The target was ribosomal-protein-alanine N-acetyltransferase from bacteria.

Target sequence: MGYKLDKDEIKNGYTTEAVKRGIDIIFNDFKLHRIEANIMPKNKPSLKVVEKLGFYNEGIAYKYLKINGKWEDHIHMVLLNDKV

Starting antibody Fv, with heavy (HC) and light (LC) chains each numbered sequentially: VH: EVQLQESGPSLVKPSQTLSLTCSVTGDSDTDGQASWIRKFPGNKLEYMGYITVLGDTYYHPSLKSRISITRDTSKNQYYLQLNSVTTEDTATYYCARDDPEYWGQGTSVTVSS VL: DIVLTQSPATLSVTPGDSVSLSCRASQSIGINVHWYQQKSHESPRLLIKYAKYLESGIPSRFSGSGSGTDFTLSINSVETEDFGMYFCQQNLGRHPTFGGGTKLEIK

Computed backbone of the complex, before any changes:
Amino acid sequence: MGYKLDKDEIKNGYTTEAVKRGIDIIFNDFKLHRIEANIMPKNKPSLKVVEKLGFYNEGIAYKYLKINGKWEDHIHMVLLNDKV
Amino acid sequence: EVQLQESGPSLVKPSQTLSLTCSVTGDSDTDGQASWIRKFPGNKLEYMGYITVLGDTYYHPSLKSRISITRDTSKNQYYLQLNSVTTEDTATYYCARDDPEYWGQGTSVTVSS
Amino acid sequence: DIVLTQSPATLSVTPGDSVSLSCRASQSIGINVHWYQQKSHESPRLLIKYAKYLESGIPSRFSGSGSGTDFTLSINSVETEDFGMYFCQQNLGRHPTFGGGTKLEIK
């Protein structure tokens, strides 16, 4: 059971502080176990945000989404709530 | 820009506990994943472990019985404790942030009687 | 543990030469490899993330390639400032590991 940060939330340039607040709500108010973010490797700002927050890399989602006519690989980044 | 600086003793006796502090300065974004990495004589690097934004810790399996990584966000500091050191723990110790993209300058620790 | 094996251990070159440094993983890690440079008396510097994506401020003479188990860092026309240690790091899962390093030195 988990929550996915989608491309539009990350693409909109959420600050680390905003994402951290979202994590708190998801984990503490909704008591979800898992947050997932799928991020293109070239999307350095979004990768930096989740890396700062301690998401770990679970693998690669090859050809995950078609963007501008091209199927793009995404890094599968995960944060777990071990308290639920 | 995030800046990191390690501090602590440069000499520790075998069987004692090594305690190091990492002070974080720079950007207003003071929270994030923090890690400790050490470089042995001979230039080998070991990723010792990290602490997440939620306070969860993950340690290298060979160290998990004697390592502790903690933080105090009110002081913008991260800490390493390594118990029961031996001469094989002689290394340069780095604190690091994120990927790690940001590294401290490193602090040299010798374990010797 | 995922073991990263770097070769060669030492590479002696003249400035202007082009070089390739190898990193091989003990199991498939996709593109989950980063490359670091460490010069004498300096902290490691992140050069490349995810096999081929250059970090900001890294000269374009650096490039990376590979996927699966075999990865390469290439330096096109080595400059005197490039001499030092190079490390690969895998970042799959929760237990990152480093390769043993390659020393790039002047011939």
């Amino acid at each position: 059971m988990g929550y996915k940060l989608d491309k539009d939330e990350i693409k909109n340039g959420y600050t680390t502080e905003a994402v951290k607040r979202g994590i708190d709500i998801i984990f503490n108010d909704f008591k979800l176990h898992r947050i997932e973010a799928n991020i293109m490797p070239k999307n350095k700002p979004s990768l930096k945000v989740v890396e700062k927050l301690g998401f770990y890399n679970e693998g690669i989602a090859y050809k995950y989404l078609k963007i501008n006519g091209k199927w793009e690989d995404h890094i599968h980044m995960v944060l777990l709530n071990d308290k639920v | 820009e995030v800046q990191l600086q390690e501090s602590g003793p440069s000499l520790v006796k075998p069987s004692q506990t090594l305690s190091l502090t990492c002070s974080v300065t720079g950007d207003s974004d003071t929270d994030g994943q923090a890690s400790w990495i050490r470089k042995f004589p001979g230039n080998k690097l070991e990723y010792m472990g990290y602490i997440t934004v939620l306070g969860d810790t993950y340690y290298h399996p060979s160290l998990k019985s004697r390592i502790s990584i903690t933080r105090d966000t009110s002081k913008n500091q991260y800490y390493l404790q390594l118990n029961s050191v031996t001469t094989e723990d002689t290394a340069t110790y780095y604190c690091a942030r994120d990927d790690p993209e940001y590294w401290g300058q490193g602090t040299s620790v010798t374990v010797s009687s | 543990d995922i073991v990263l094996t770097q070769s060669p251990a030492t590479l002696s070159v003249t400035p202007g030469d082009s070089v390739s440094l190898s990193c091989r993983a003990s199991q498939s890690i996709g593109i989950n490899v980063h490359w670091y440079q460490q010069k004498s008396h300096e902290s490691p510097r992140l050069l490349i993330k995810y096999a081929k994506y250059l970090e900001s401020g890294i000269p374009s003479r650096f490039s990376g390639s590979g996927s699966g188990t075999d990865f390469t860092l290439s330096i096109n026309s080595v400059e005197t400032e490039d001499f030092g240690m190079y490390f690969c790091q895998q970042n799959l899962g929760r237990h990152p590991t480093f390769g043993g390093g390659t020393k790039l030195e002047i011939k």

All structures and binding effects described here came from computational prediction, not laboratory measurement.

## LC position 30

Proline in place of LC Gly30 left predicted binding about level with the baseline, the best design so far, which was initially the starting antibody. In CDR-L1, glycine had grazed target Tyr62, whereas proline rested against Ile60. This hydrophobic contact brought no evident benefit and was not kept.

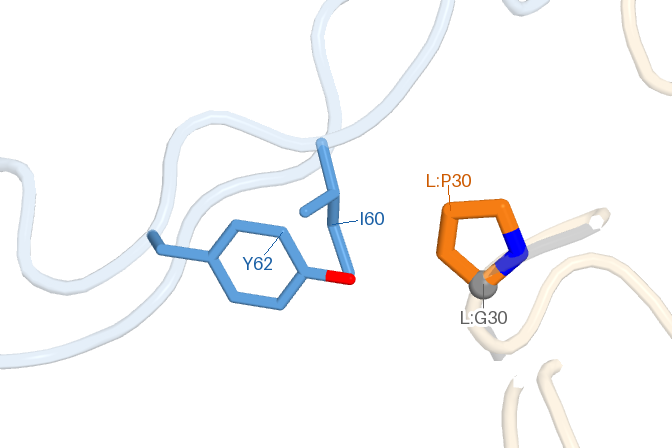
Proline in place of LC Gly30 near target Ile60 and Tyr62, with the old side chain gray, the new one orange and target residues blue. Throughout, dashed lines are the polar contacts of just the one model drawn; the text follows the consensus of the predictions, so the two can differ.

## HC position 29

Modeling suggested that, with asparagine in place of HC Asp29, the binder retained its affinity. The neutral amide gave up a CDR-H1 salt bridge to target Lys52, while HC Asp56 gained one to target Lys83. The original pairing appeared dispensable, although the baseline stood.

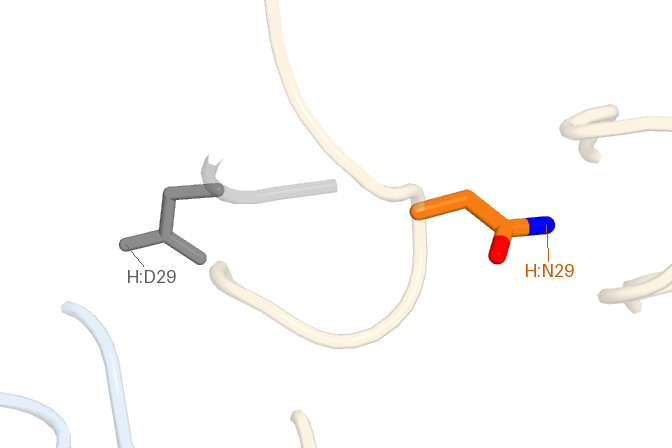
Asparagine in place of HC Asp29, with the old binder overlaid on the new pose and no target residue near enough to draw.

## HC positions 33 and 53

The predicted effect of asparagine in place of HC Gln33, with isoleucine in place of HC Val53, was neutral. Asn33 stayed against target Gly54 but lost a backbone hydrogen bond to Lys52. In CDR-H2, the larger isoleucine simply met target Leu53 as valine had. Neither mutation was adopted.

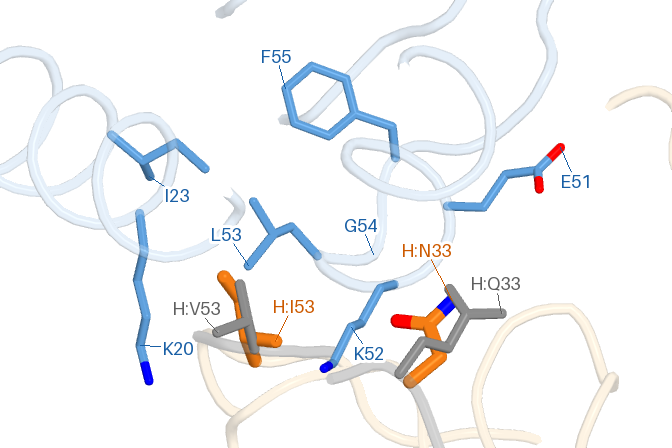
Asparagine in place of HC Gln33 and isoleucine in place of HC Val53, around target Lys52, Leu53 and Gly54.

## LC position 55

The variant with tryptophan in place of LC Glu55 was predicted to bind on par with the baseline. Glutamate in CDR-L2 had only brushed target Lys44, while tryptophan lay against both Lys44 and Lys48. The added contact perhaps just offset losing a negative charge near these lysines, and glutamate remained.

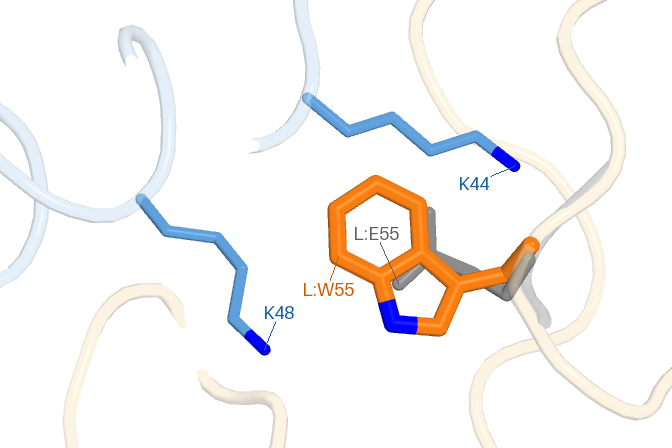
Tryptophan in place of LC Glu55 beside target Lys44 and Lys48.

## LC positions 50 and 53

With threonine in place of LC Tyr50 and serine in place of LC Tyr53, predicted affinity decreased. In CDR-L2, Tyr50 had contacted target Leu47 and Ile75 and hydrogen-bonded to Glu51, while Tyr53 covered Pro41 and Lys42. Small side chains probably could not replace these rings, but the variant could not be placed reliably and was discarded.

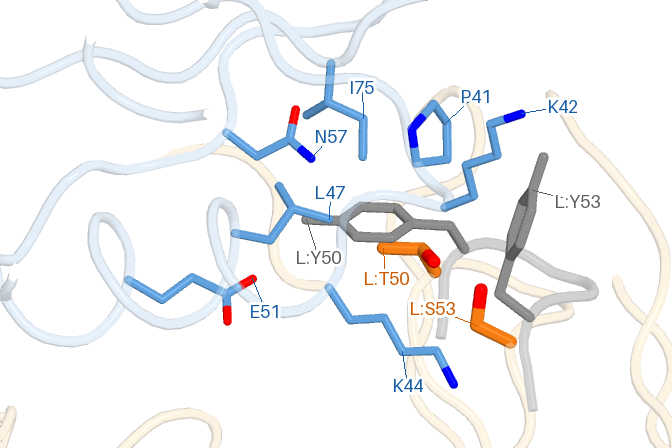
Threonine in place of LC Tyr50 and serine in place of LC Tyr53, near target Pro41, Lys42, Leu47, Glu51 and Ile75.

## HC position 98 and LC position 50

Arginine in place of HC Asp98, with methionine in place of LC Tyr50, loosened the predicted hold on the target. No dependable pose emerged. Arginine in CDR-H3 might have repelled target Lys52, which aspartate had touched, and methionine lacked tyrosine's ring and hydroxyl. Either could have been responsible, and both were dropped.

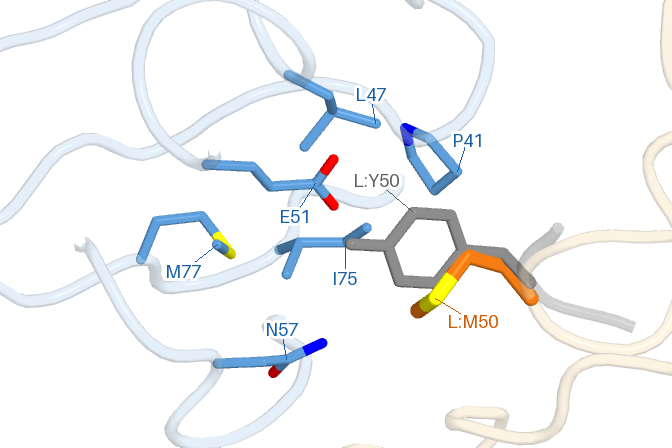
Methionine in place of LC Tyr50 near target Leu47, Glu51 and Ile75.

## HC position 29 and LC position 31

Modeling suggested that affinity was preserved with glutamate in place of HC Asp29 and proline in place of LC Ile31. Despite its charge, glutamate did not maintain the bridge to target Lys52. Proline kept only Ile60 of the target's Pro41, Ile60 and Ile75 patch. Both losses seemed tolerable, but the baseline was unchanged.

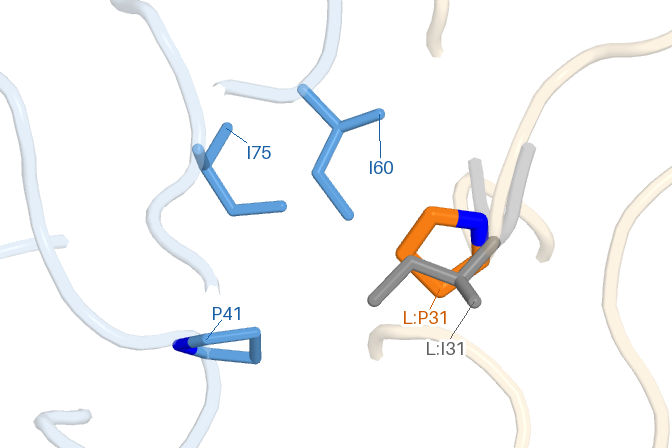
Proline in place of LC Ile31 beside target Pro41, Ile60 and Ile75.

## HC position 102

Serine in place of HC Tyr102 had a neutral effect on computed binding. The shorter CDR-H3 side chain lost tyrosine's hydrogen bond to target Lys48, which therefore seemed to contribute little. The mutation was not retained.

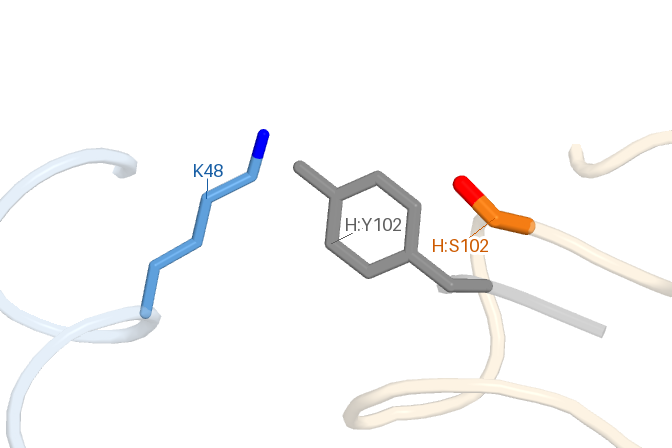
Serine in place of HC Tyr102, shown with target Lys48.

## HC position 98

The variant carrying isoleucine in place of HC Asp98 was predicted to bind more strongly and became the baseline. Both residues touched target Lys52, but isoleucine plausibly suited its hydrocarbon stem better. CDR-H2 also engaged further: HC Thr52 met target Leu53, and HC Val53 gained a backbone hydrogen bond to target Lys52 as HC Gln33 lost its own.

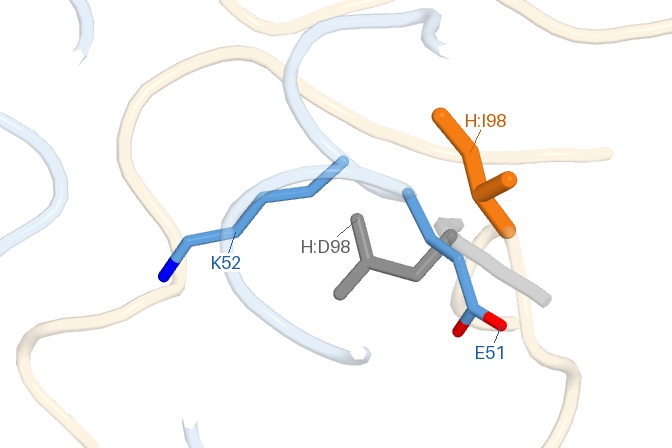
Isoleucine in place of HC Asp98 beside target Glu51 and Lys52.

## HC position 101

With alanine in place of HC Glu101, predicted affinity fell. The mutation removed a CDR-H3 salt bridge to target Lys48, and the newly gained CDR-H2 contacts also disappeared. Glutamate, which was kept, may have anchored the heavy chain along this target helix.

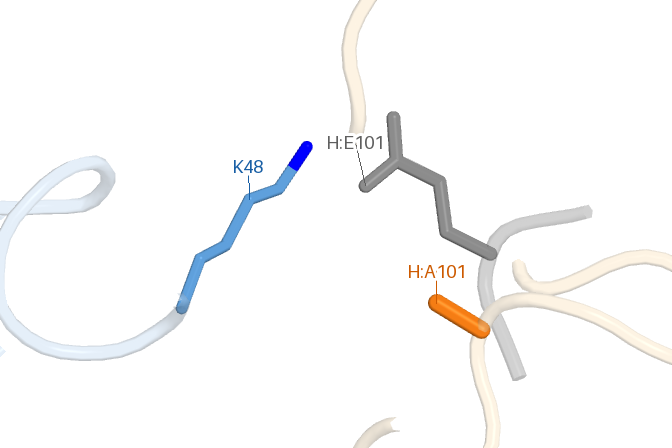
Alanine in place of HC Glu101, shown with target Lys48.

## LC position 93

Alanine in place of LC Gly93 left the modeled grip looser and was rejected. The CDR-L3 backbone hydrogen bond to target Asn57 survived, but neighboring LC Arg94 lost its bond to the backbone of target Gly54. Even a methyl group may have disturbed the loop.

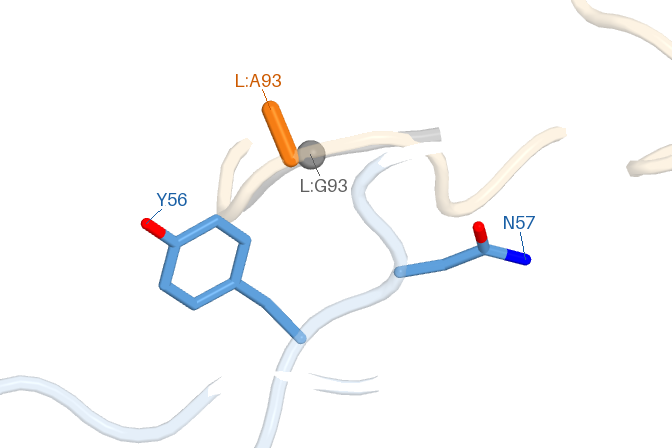
Alanine in place of LC Gly93 beside target Tyr56 and Asn57.

## LC position 93 revisited

Modeling suggested that, with serine in place of LC Gly93, the binder lost affinity. Serine only skimmed target Tyr56 and Asn57, and both hydrogen bonds, from position 93 and LC Arg94, were absent. Glycine stayed, its compactness or backbone freedom apparently suiting this target strand.

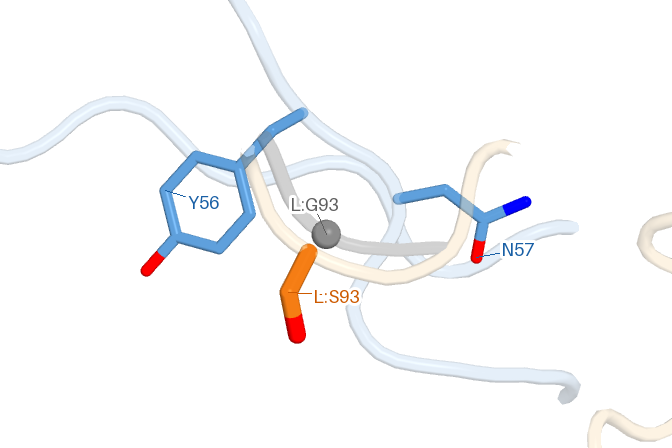
Serine in place of LC Gly93 beside target Tyr56 and Asn57.

## HC position 33

The predicted effect of aspartate in place of HC Gln33 was positive, and this variant became the baseline. Aspartate preserved glutamine's contact with target Lys52 and added a salt bridge to it. Charge was the likely advantage, since the similarly sized asparagine had brought no gain, albeit in an earlier double variant.

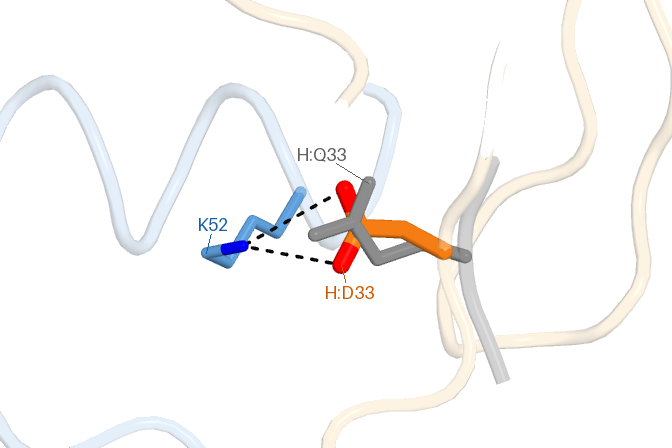
Aspartate in place of HC Gln33 beside target Lys52.

## HC position 33 revisited

The variant with arginine in place of HC Asp33 was predicted to bind far more weakly. Arginine scarcely reached target Glu51 and Lys52, and the bridges to Lys52 from both position 33 and HC Asp31 vanished. A bulky positive group probably disrupted the acidic setting around this lysine, so aspartate remained.

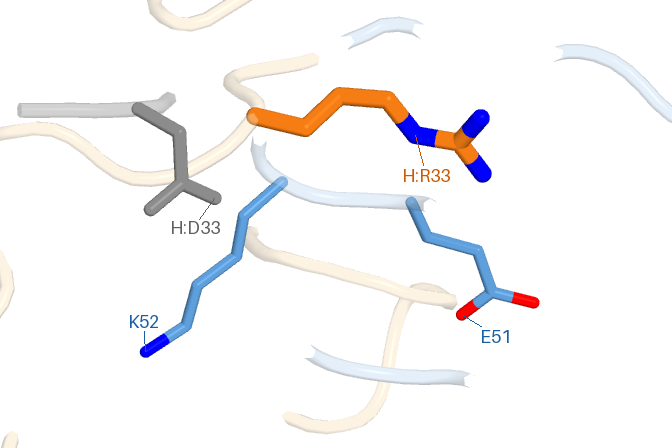
Arginine in place of HC Asp33 near target Glu51 and Lys52.

## HC position 101 and LC position 50

With tryptophan in place of HC Glu101 and methionine in place of LC Tyr50, computed affinity dropped sharply. The pose was too uncertain to interpret, but the mutations removed the carboxylate paired with target Lys48 and the ring against Pro41, Leu47 and Ile75. Their effects could not be separated, and neither was kept.

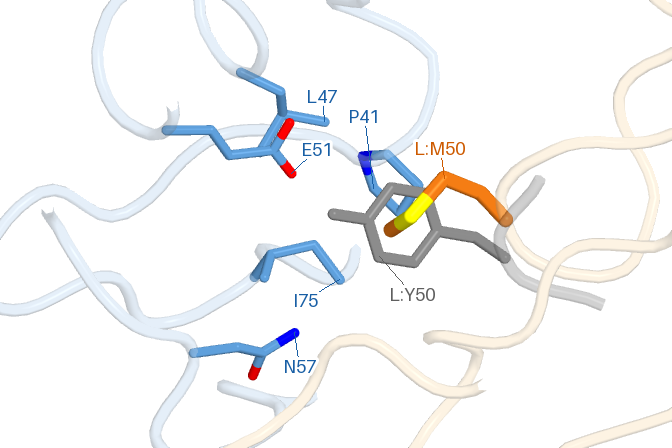
Methionine in place of LC Tyr50, overlaid on the earlier design's pose near target Pro41, Leu47, Glu51 and Ile75.

## LC positions 32 and 56

Serine in place of LC Asn32, with glutamate in place of LC Ser56, tightened the predicted hold, and both entered the baseline. Serine in CDR-L1 maintained the hydrogen bond to target Asn57, while position 56 in CDR-L2 still only grazed target Lys44. Elsewhere, LC Asn91 gained a backbone hydrogen bond to target Asn57. A closer fit or longer-range charge attraction might have helped, but neither mutation could be credited alone.

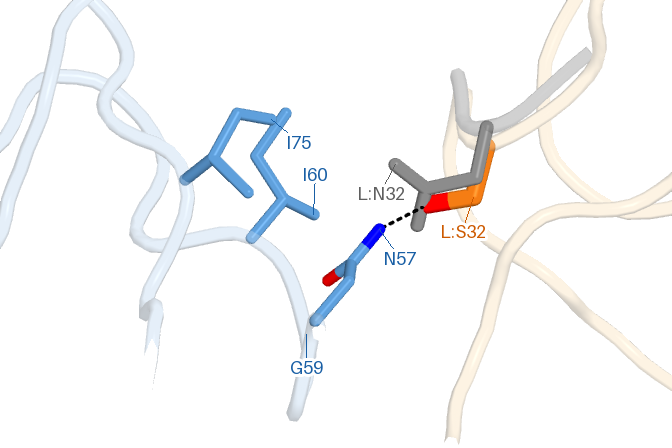
Serine in place of LC Asn32 near target Asn57, Gly59, Ile60 and Ile75.

## HC position 99

Modeling suggested that lysine in place of HC Asp99 cost the binder affinity. Aspartate in CDR-H3 had formed a salt bridge with target Lys48, despite lying near the like-charged Glu51. Lysine made only glancing contact with target Phe55 and Tyr56. The bridge apparently outweighed any repulsion, and aspartate was retained.

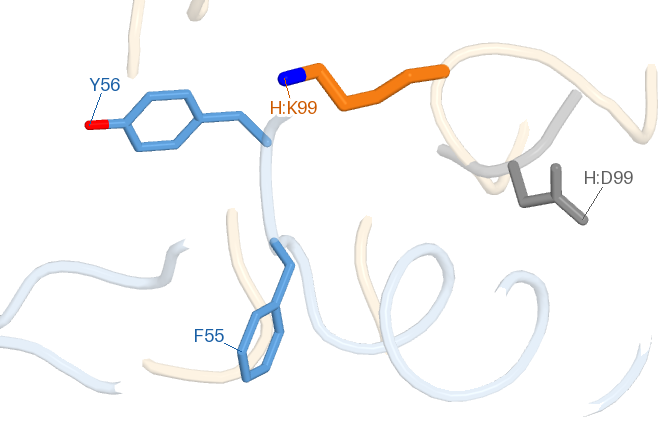
Lysine in place of HC Asp99 near target Phe55 and Tyr56, with the old binder overlaid on the new pose.

## The resulting design

The best design carried HC Asp33, HC Ile98, LC Ser32 and LC Glu56. It was predicted to bind far better than the starting antibody, with moderate confidence in its interface.

Final sequence: VH: EVQLQESGPSLVKPSQTLSLTCSVTGDSDTDGDASWIRKFPGNKLEYMGYITVLGDTYYHPSLKSRISITRDTSKNQYYLQLNSVTTEDTATYYCARIDPEYWGQGTSVTVSS VL: DIVLTQSPATLSVTPGDSVSLSCRASQSIGISVHWYQQKSHESPRLLIKYAKYLEEGIPSRFSGSGSGTDFTLSINSVETEDFGMYFCQQNLGRHPTFGGGTKLEIK

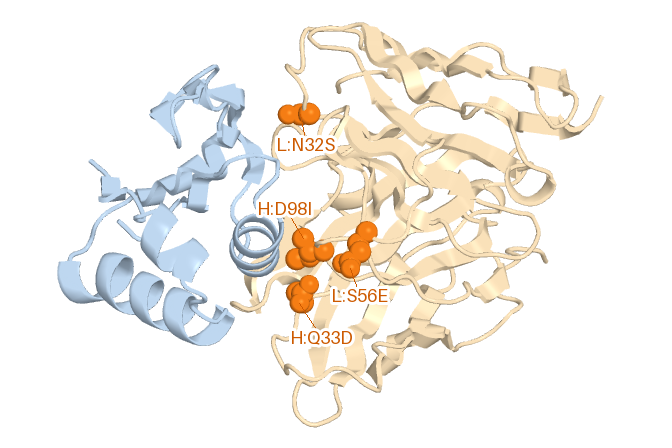
The final complex, with the target pale blue, the binder pale orange and side chains differing from the start as orange spheres.

Overall, the predictions favored acidic side chains facing the target's helical lysines: HC Asp99 and Glu101 at Lys48, and HC Asp31 and Asp33 at Lys52, although only Asp31 bridged to Lys52 in the final model. Beside them, hydrophobic isoleucine was preferred to aspartate at HC 98. Along the target strand containing Asn57, the models favored glycine at LC 93 and accommodated a small hydrogen-bonding residue at LC 32.

The predictions also supported keeping LC Tyr50 against target Pro41, Leu47 and Ile75, though it was never changed alone. They argued against positive charge at HC 33 or 99, loss of the acid at HC 101, and even a small side chain at LC 93.